A binder for this site on RlpA, a probable endolytic peptidoglycan transglycosylase from Sandaracinus sp., has to satisfy two kinds of surface at once. One is crowded with arginines and aspartates, where approaching any charge means approaching its neighbors too. The other mixes small polar residues with hydrophobic ones and offers mostly close packing and hydrogen bonds. All structures and outcomes here come from computational prediction, and none has been measured experimentally.

The target sequence is: MKTFRPLLLALALAGCADEPGPTTPVASDPGGAETPAVGPVAEEPSGDGEVVEVLEGRASYYADSLAGNSTASGEPYDPSALTAASRDLAFGTRVRVTRLASDGSPMGSVIVRVNDRGPHRDHSRILDLSRAAAEELDMIRAGVVDIRAEILAD

The starting design, a 74-residue minibinder, is: QKEFLSEEDEDAFYMYLDQQNAMLYSYYYKRGMSYDTFLKYYDQFVDKYEDYLNPDMSSEDFKKLFVDFVKENQ

Modelled complex:
């Protein structure tokens, strides 16, 4: 298991929660005094749970000939299920996959469940999608597309 | 050397390799091999045969070469 978080640990370990002083931010700005700074804006990152990690890369999809083959999780590959292969994500992880245009703008999204491992030799490809997921992203003809993968909390 | 392939040819090659990986894992899964053990053999095999493998090789020939490789390295 290769889980590296050296950046976060270095930041946390450098300090007990050191507060440099009692600086109470005051409401300033003449134009902002009327702004309601009220309440918890119920800003859920998504309707399907909190995003805990974001990855960018490319995705392809399974060949039809792989239908019924055993995946690394032991489940058979079902082209009609919304599933994906990932090198590192735990089986059962839900991922919101957004297809990206060449200018980075979103072109549609689908939520998949990780049940397999791969792709192994091209690290620019971060997921292989089931046929159904690729169809929802309208990516069948393109074959390989740019994506944003948002890892969802359980 | 793979660095001479066009980007499209490189993508096709890696997709071909991933397809072979999936087919071969399904074969060894039914024979009781763990994924981690399978992937170790697979990575060693691809590294050894890197310059020989290409998308024109049939899946049957790929499998035969891989199965022989596993037998020789068990």
């Amino acid at each position: 298991m290769k889980t590296f978080r050296p950046l976060l640990l270095a930041l946390a370990l450098a300090g007990c929660a050191d507060e440099p002083g009692p600086t109470t931010p005051v409401a300033s700005d003449p134009g902002g005094a009327e702004t309601p700074a009220v309440g918890p804006v119920a800003e859920e990152p998504s309707g399907d749970g909190e995003v805990v990690e974001v990855l960018e890369g490319r995705a392809s999809y399974y060949a039809d000939s792989l239908a019924g083959n055993s995946t690394a999780s032991g489940e058979p590959y079902d082209p009609s299920a919304l599933t994906a292969a990932s090198r590192d994500l735990a089986f059962g992880t839900r991922v919101r996959v957004t297809r990206l245009a060449s200018d980075g703008s979103p072109m549609g999204s689908v939520i998949v469940r990780v049940n397999d491992r791969g792709p192994h030799r091209d690290h620019s490809r971060i997921l292989d999608l089931s046929r159904a997921a690729a169809e929802e992203l309208d990516m069948i003809r393109a074959g390989v597309v740019d994506i944003r993968a948002e890892i969802l909390a359980d | 050397q793979k660095e001479f392939l066009s980007e499209e040819d490189e993508d096709a090659f890696y997709m071909y390799l991933d397809q072979q990986n999936a087919m071969l894992y399904s074969y060894y899964y039914k024979r009781g091999m763990s994924y981690d053990t399978f992937l170790k053999y697979y990575d060693q095999f691809v590294d050894k045969y890197e310059d020989y493998l290409n998308p024109d090789m049939s899946s049957e020939d790929f499998k035969k070469l891989f199965v022989d490789f596993v037998k020789e390295n068990q």

The binder's first helix runs from the charged region, around target R58, D122 and R125, to the less charged one around L66 and T71. Its second helix lies beside target H120 and R121. Each trial alters the template, meaning the best design so far, and is compared with it.

Trial 1 makes L17Q+Y35Q. Binder L17 rests against target R121, while binder Y35 lies against target A72, R117 and H120 and hydrogen-bonds to the histidine. The pair is predicted to diminish binding greatly, and no reliable complex emerges. Both substitutions trade hydrophobic surface for a polar amide, but this trial cannot divide the blame.

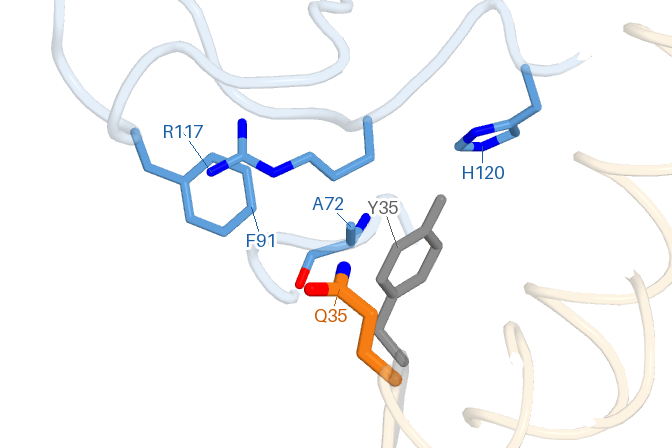
Y35Q near target A72, F91, R117 and H120, with the old side chain gray, the new one orange and target residues blue. Dashes in these pictures mark polar contacts in a single prediction; a bond that most other predictions lack is treated as absent in the text.

Trial 2, D43H, replaces a second-helix aspartate that forms a salt bridge with target R121. Predicted binding falls sharply, and the binder cannot be placed with confidence. Histidine is bulkier and mostly neutral, so losing the negative charge beside the arginine is a likely cause.

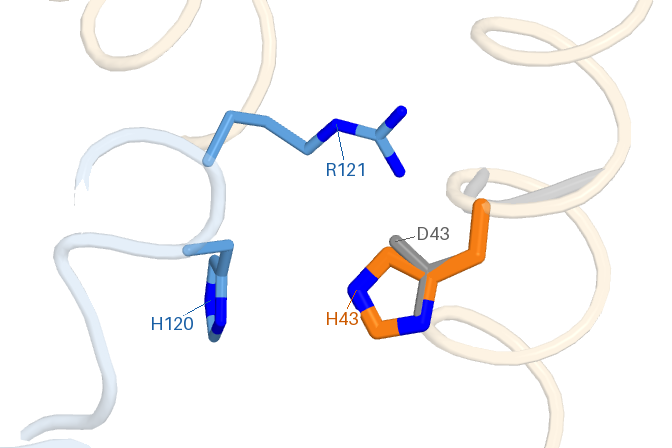
D43H with target H120 and R121.

In trial 3 the substitution is D18A. Binder D18 sits against target P119, hydrogen-bonds to the backbone of H120 and pairs with R125, though it also lies near the like charge of D128. Alanine is predicted to diminish binding severely, leaving no dependable bound arrangement. A methyl group can supply neither polar interaction, and these apparently outweigh any relief from repulsion.

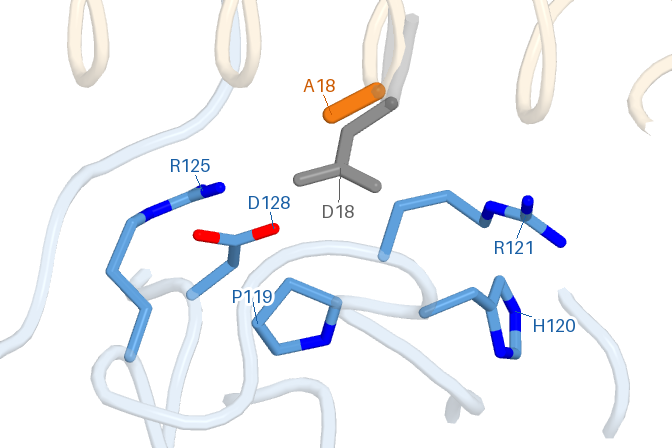
D18A amid target P119, H120, R121, R125 and D128.

Trial 4 tests Y25F, removing the hydroxyl from a ring that lies against target T71 and A72. The change is predicted to boost binding, and it becomes part of the template. The binder settles differently: F25 also reaches target S70, binder N21 gains a hydrogen bond to target H120, and binder M23 eases away from target L66. The hydroxyl had no evident partner on the target, so removing it may let the ring sit snugly without burying an unsatisfied polar group.

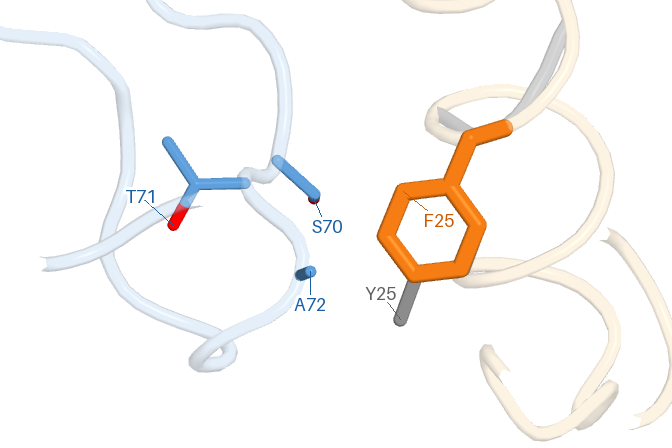
Y25F against target S70, T71 and A72.

Trial 5 takes L17Q alone, on a template where the leucine only grazes target R121. The prediction is a large loss of binding, with no trustworthy complex. So light a contact does not explain it; leucine may instead support the binder's own helical packing. This substitution could account for trial 1, which leaves the effect of Y35Q unknown.

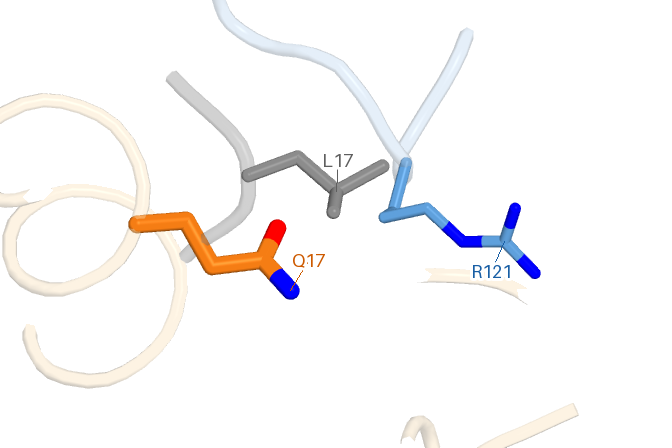
L17Q beside target R121.

Trial 6 combines M23Q+F25L. Binder M23 brushes target L66 and N69, and binder F25 covers target S70, T71 and A72. Together they are predicted to diminish binding greatly, and the model finds no convincing placement. Either the added polarity at 23 or the missing ring at 25 could be responsible.

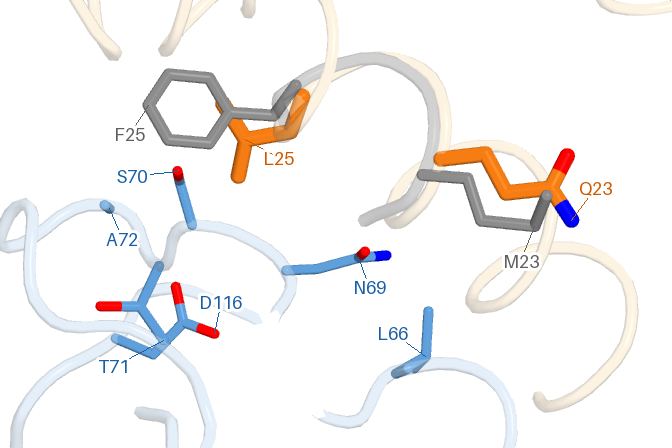
M23Q+F25L with target L66, N69, S70, T71 and A72.

Y14P, in trial 7, replaces a tyrosine that leans on target R121 and D122. Binding is expected to be much weaker. Proline keeps contact only with D122, and as the binder moves, its F25 leaves target S70 and its D43 loses a backbone hydrogen bond to target R121. Proline lacks both the broad ring and the backbone NH that a helix relies on, so lost surface and helix distortion probably both contribute.

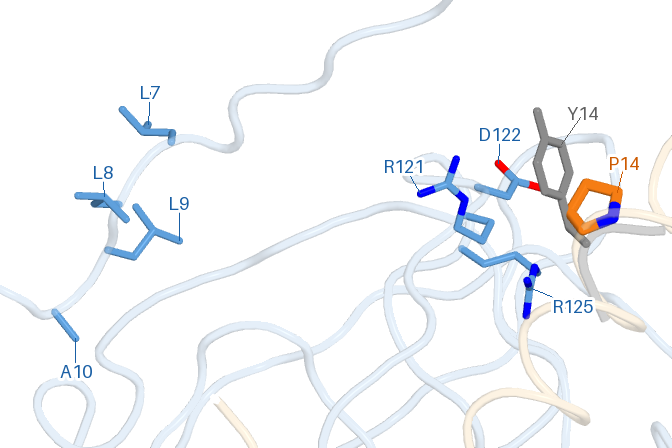
Y14P near target R121, D122 and R125, along with L7 to A10.

Trial 8 lengthens an acidic side chain with D11E. The aspartate forms a salt bridge with target R58 and lies near the like-charged D122. This is predicted to diminish binding. Glutamate keeps the bridge and escapes D122, but the binder is displaced, losing contact between its M15 and target S60 and the hydrogen bond from its Y35 to target H120. The extra methylene seems to preserve the charge pair at the expense of fit elsewhere.

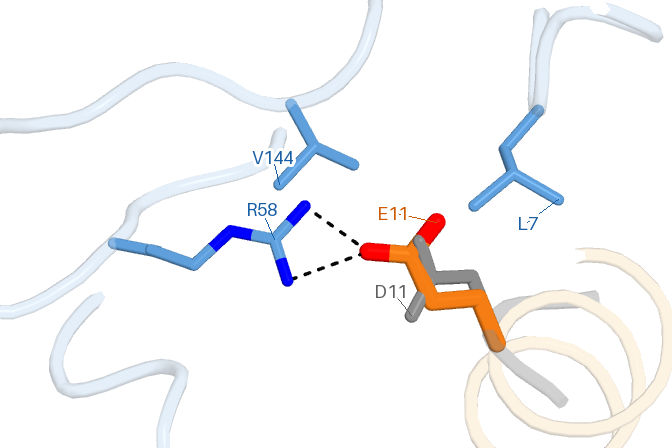
D11E with target R58, V144 and L7.

Trial 9 makes E3D+D47Y. Binder E3, in a loop, has no lasting contact with the target, while binder D47 forms a salt bridge with target R121. A steep drop in binding is predicted. D3 remains unengaged and Y47 just skims target L8. The repositioned binder also loses the contacts of its N21 with target H120 and the backbone hydrogen bond from its D43 to target R121. The broken salt bridge is the more plausible cause, although neither substitution is tested alone.

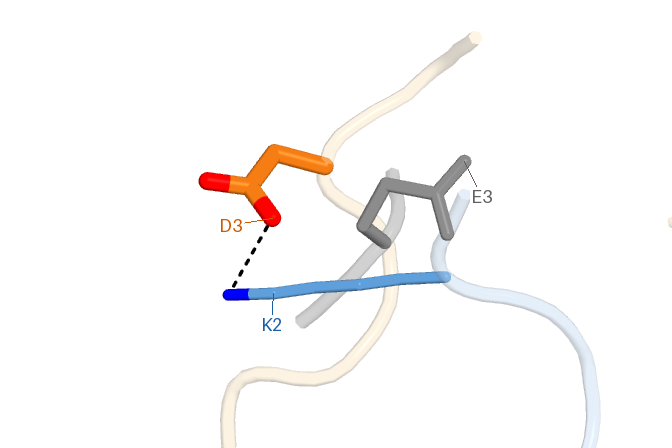
E3D near target K2.

Trial 10 applies F25L by itself, replacing the ring that covers target S70, T71 and A72. Leucine is predicted to diminish binding greatly and yields no credible complex, so this substitution would suffice to explain trial 6. Since tyrosine and phenylalanine both sustain the modelled interface, the patch appears to need a flat aromatic face as well as hydrophobicity.

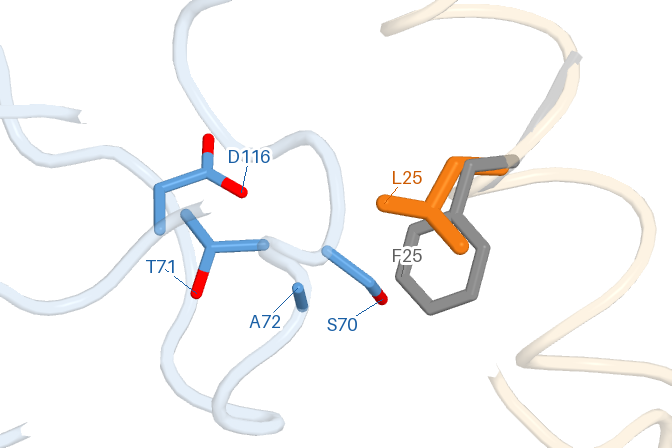
F25L with target S70, T71, A72 and D116.

Trial 11 introduces N21H+A22M. Binder N21 touches and hydrogen-bonds to target H120, and the small binder A22 touches target L66. The pair is predicted to boost binding, and both substitutions are carried forward. H21 retains the interactions with H120, while M22 extends across target Y62, L66, N69, T71 and Y77. In the adjusted complex, binder M23 returns to target L66 and binder S26 hydrogen-bonds to target N69, although binder M15, Q19 and Y35 each give up an interaction. A flexible, hydrophobic methionine filling space that alanine left empty is an attractive explanation, but this trial does not isolate it.

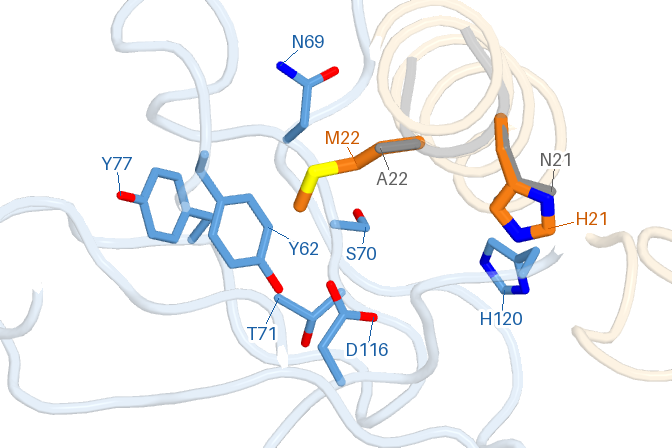
N21H+A22M among target Y62, N69, S70, T71, Y77 and H120.

Trial 12 reverses a charge with E10R, where the glutamate makes no stable contact with the target. A boost in binding is predicted, and R10 joins the template. With some repositioning of the binder, the arginine forms a salt bridge to target D122, while also approaching the positive R58. The new pairing evidently outweighs that repulsion, and it may also offset the closeness of binder D11 to target D122.

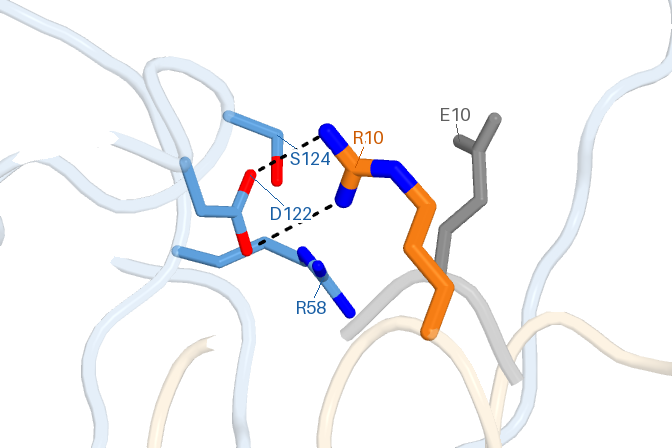
E10R with target R58, D122 and S124.

In trial 13, H21M replaces the histidine that contacts and hydrogen-bonds to target H120. Predicted binding is essentially unchanged, so the template keeps H21. Methionine still lies against H120 without the hydrogen bond, and a shift restores the bond between binder Q19 and target S65. The hydrogen bond at position 21 thus looks dispensable, or at least easily compensated.

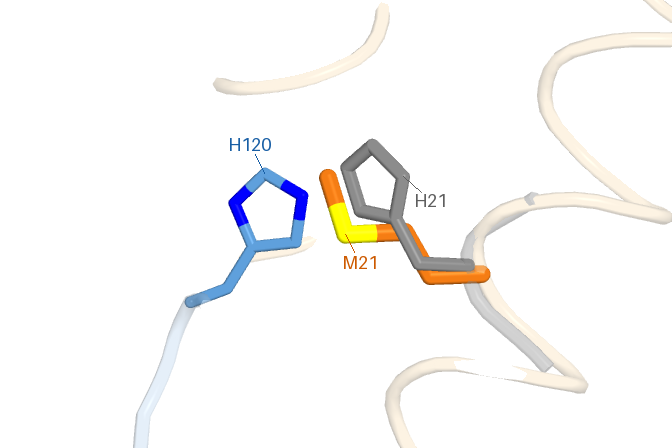
H21M beside target H120.

Trial 14 makes D51H at a second-helix position with no consistent target contact. It leaves predicted binding about level and is not adopted. The binder moves somewhat, but histidine finds no steady partner either, as expected for a position outside the interface.

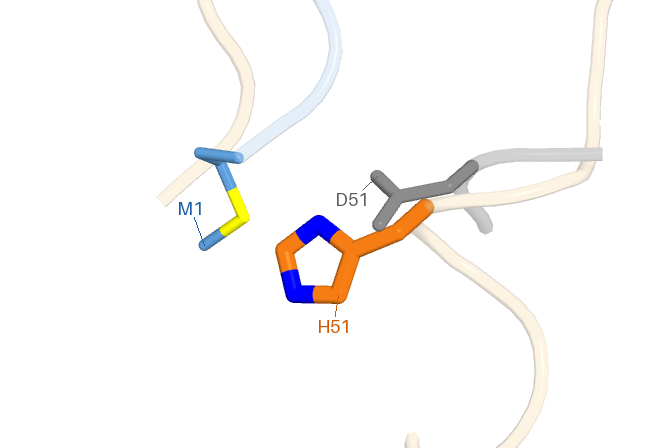
D51H with target M1.

Trial 15 tests D18H, replacing the aspartate that engages target P119, the H120 backbone and R125. Histidine is predicted to diminish binding. It touches target G118, P119 and D128 and hydrogen-bonds to D128, but the R125 salt bridge and the backbone bond are gone. Nearby contacts rearrange, and binder H21 loses its hydrogen bond to target H120. The new interactions may explain why the penalty is milder than alanine's on the earlier template, yet neither replacement matches the carboxylate.

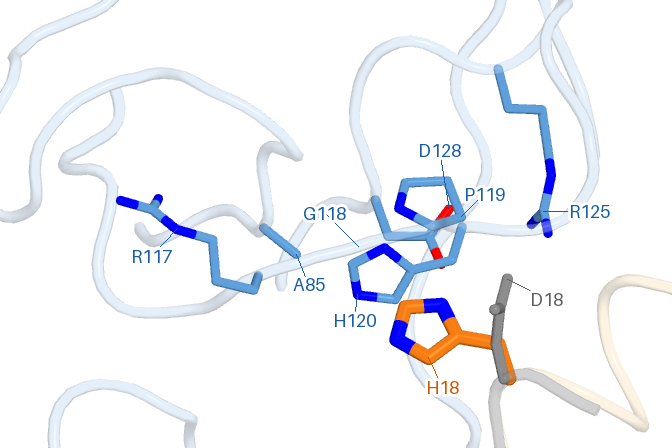
D18H among target G118, P119, H120, R125 and D128.

Trial 16, H21S, shrinks the side chain that meets and hydrogen-bonds to target H120. Little difference in binding is predicted, and H21 stays. Serine hardly reaches H120, while a change in seating brings binder M15 against target S60. That both serine and methionine are tolerated here suggests, indirectly, that A22M supplies most of the gain in trial 11.

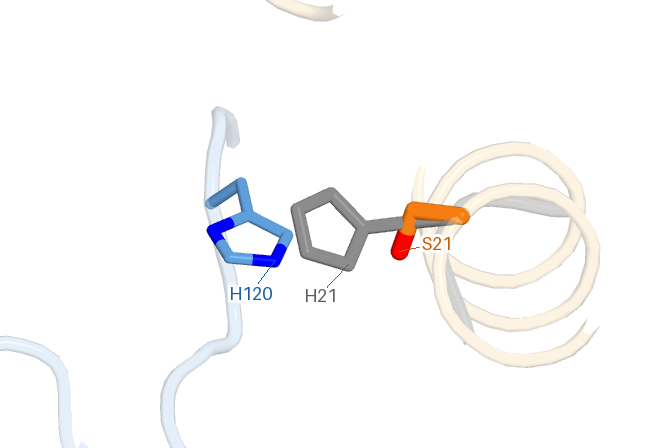
H21S beside target H120.

Trial 17 makes R10N, replacing the arginine that pairs with target D122 and lies near R58. This is predicted to diminish binding, so arginine is retained. The binder shifts, and the shorter, neutral asparagine holds no regular contact with the target. As neither glutamate nor asparagine engages the site, reach and positive charge are probably what make arginine useful.

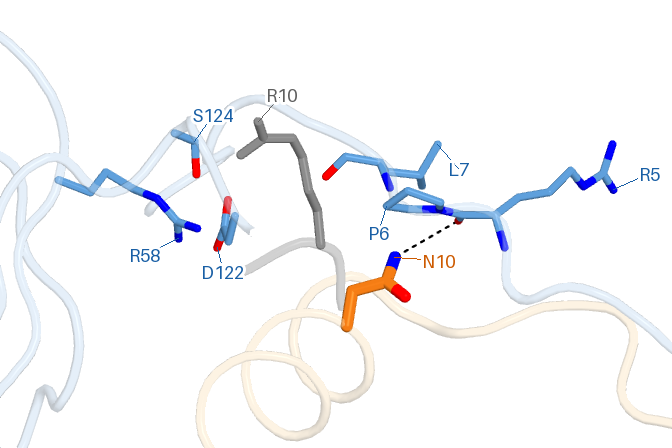
R10N with target R58, D122 and S124, along with R5 to L7.

Trial 18 tries D51I, again replacing an aspartate without a steady target partner. Predicted binding holds about even, and the template is unchanged. Isoleucine also stays clear of the target, though binder M15 gains contact with target S60. Position 51 seems largely indifferent to side-chain chemistry.

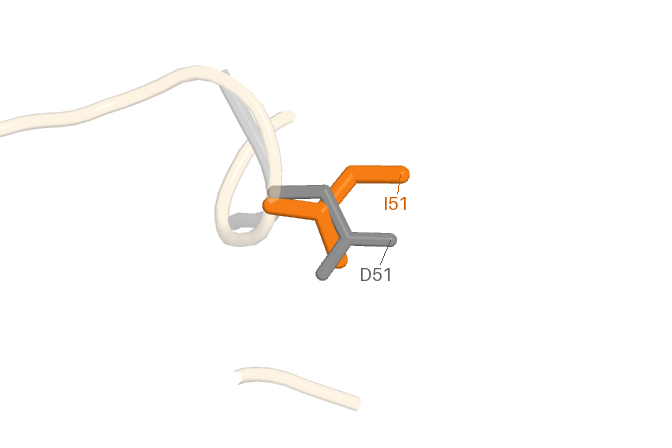
D51I, with no target residue close enough to be drawn.

The best design overall is the one from trial 12, which carries E10R+N21H+A22M+Y25F. It is predicted to bind far better than the starting design, and its interface is modelled with confidence.

Its sequence is: QKEFLSEEDRDAFYMYLDQQHMMLFSYYYKRGMSYDTFLKYYDQFVDKYEDYLNPDMSSEDFKKLFVDFVKENQ

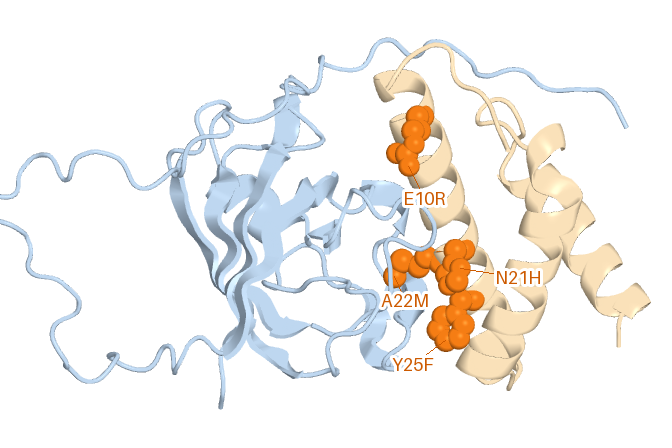
The final complex, with the target pale blue, the binder pale orange and the side chains that differ from the start as orange spheres.

In the charged region, the predictions favor side chains matched to their partners in both charge and length. They prefer aspartate at binder position 18 for target R125 and the H120 backbone, aspartate over glutamate at 11 for target R58, and arginine at 10 for target D122. Target R121 is best served by keeping binder D43 and, on less direct evidence, D47, with Y14 alongside. Leucine at 17 also appears important despite its slight contact.

In the less charged region, the predictions favor phenylalanine at binder position 25 over target S70 to A72, and probably methionine at 22 among target Y62, L66 and Y77. Binder S26, Y29 and Y35 also line this part of the modelled interface, though their individual contributions are untested. Positions 21 and 51 accept varied side chains. The predictions argue against removing the carboxylates that face target arginines, placing proline at 14 or glutamine at 17, and exchanging the ring at 25 for leucine.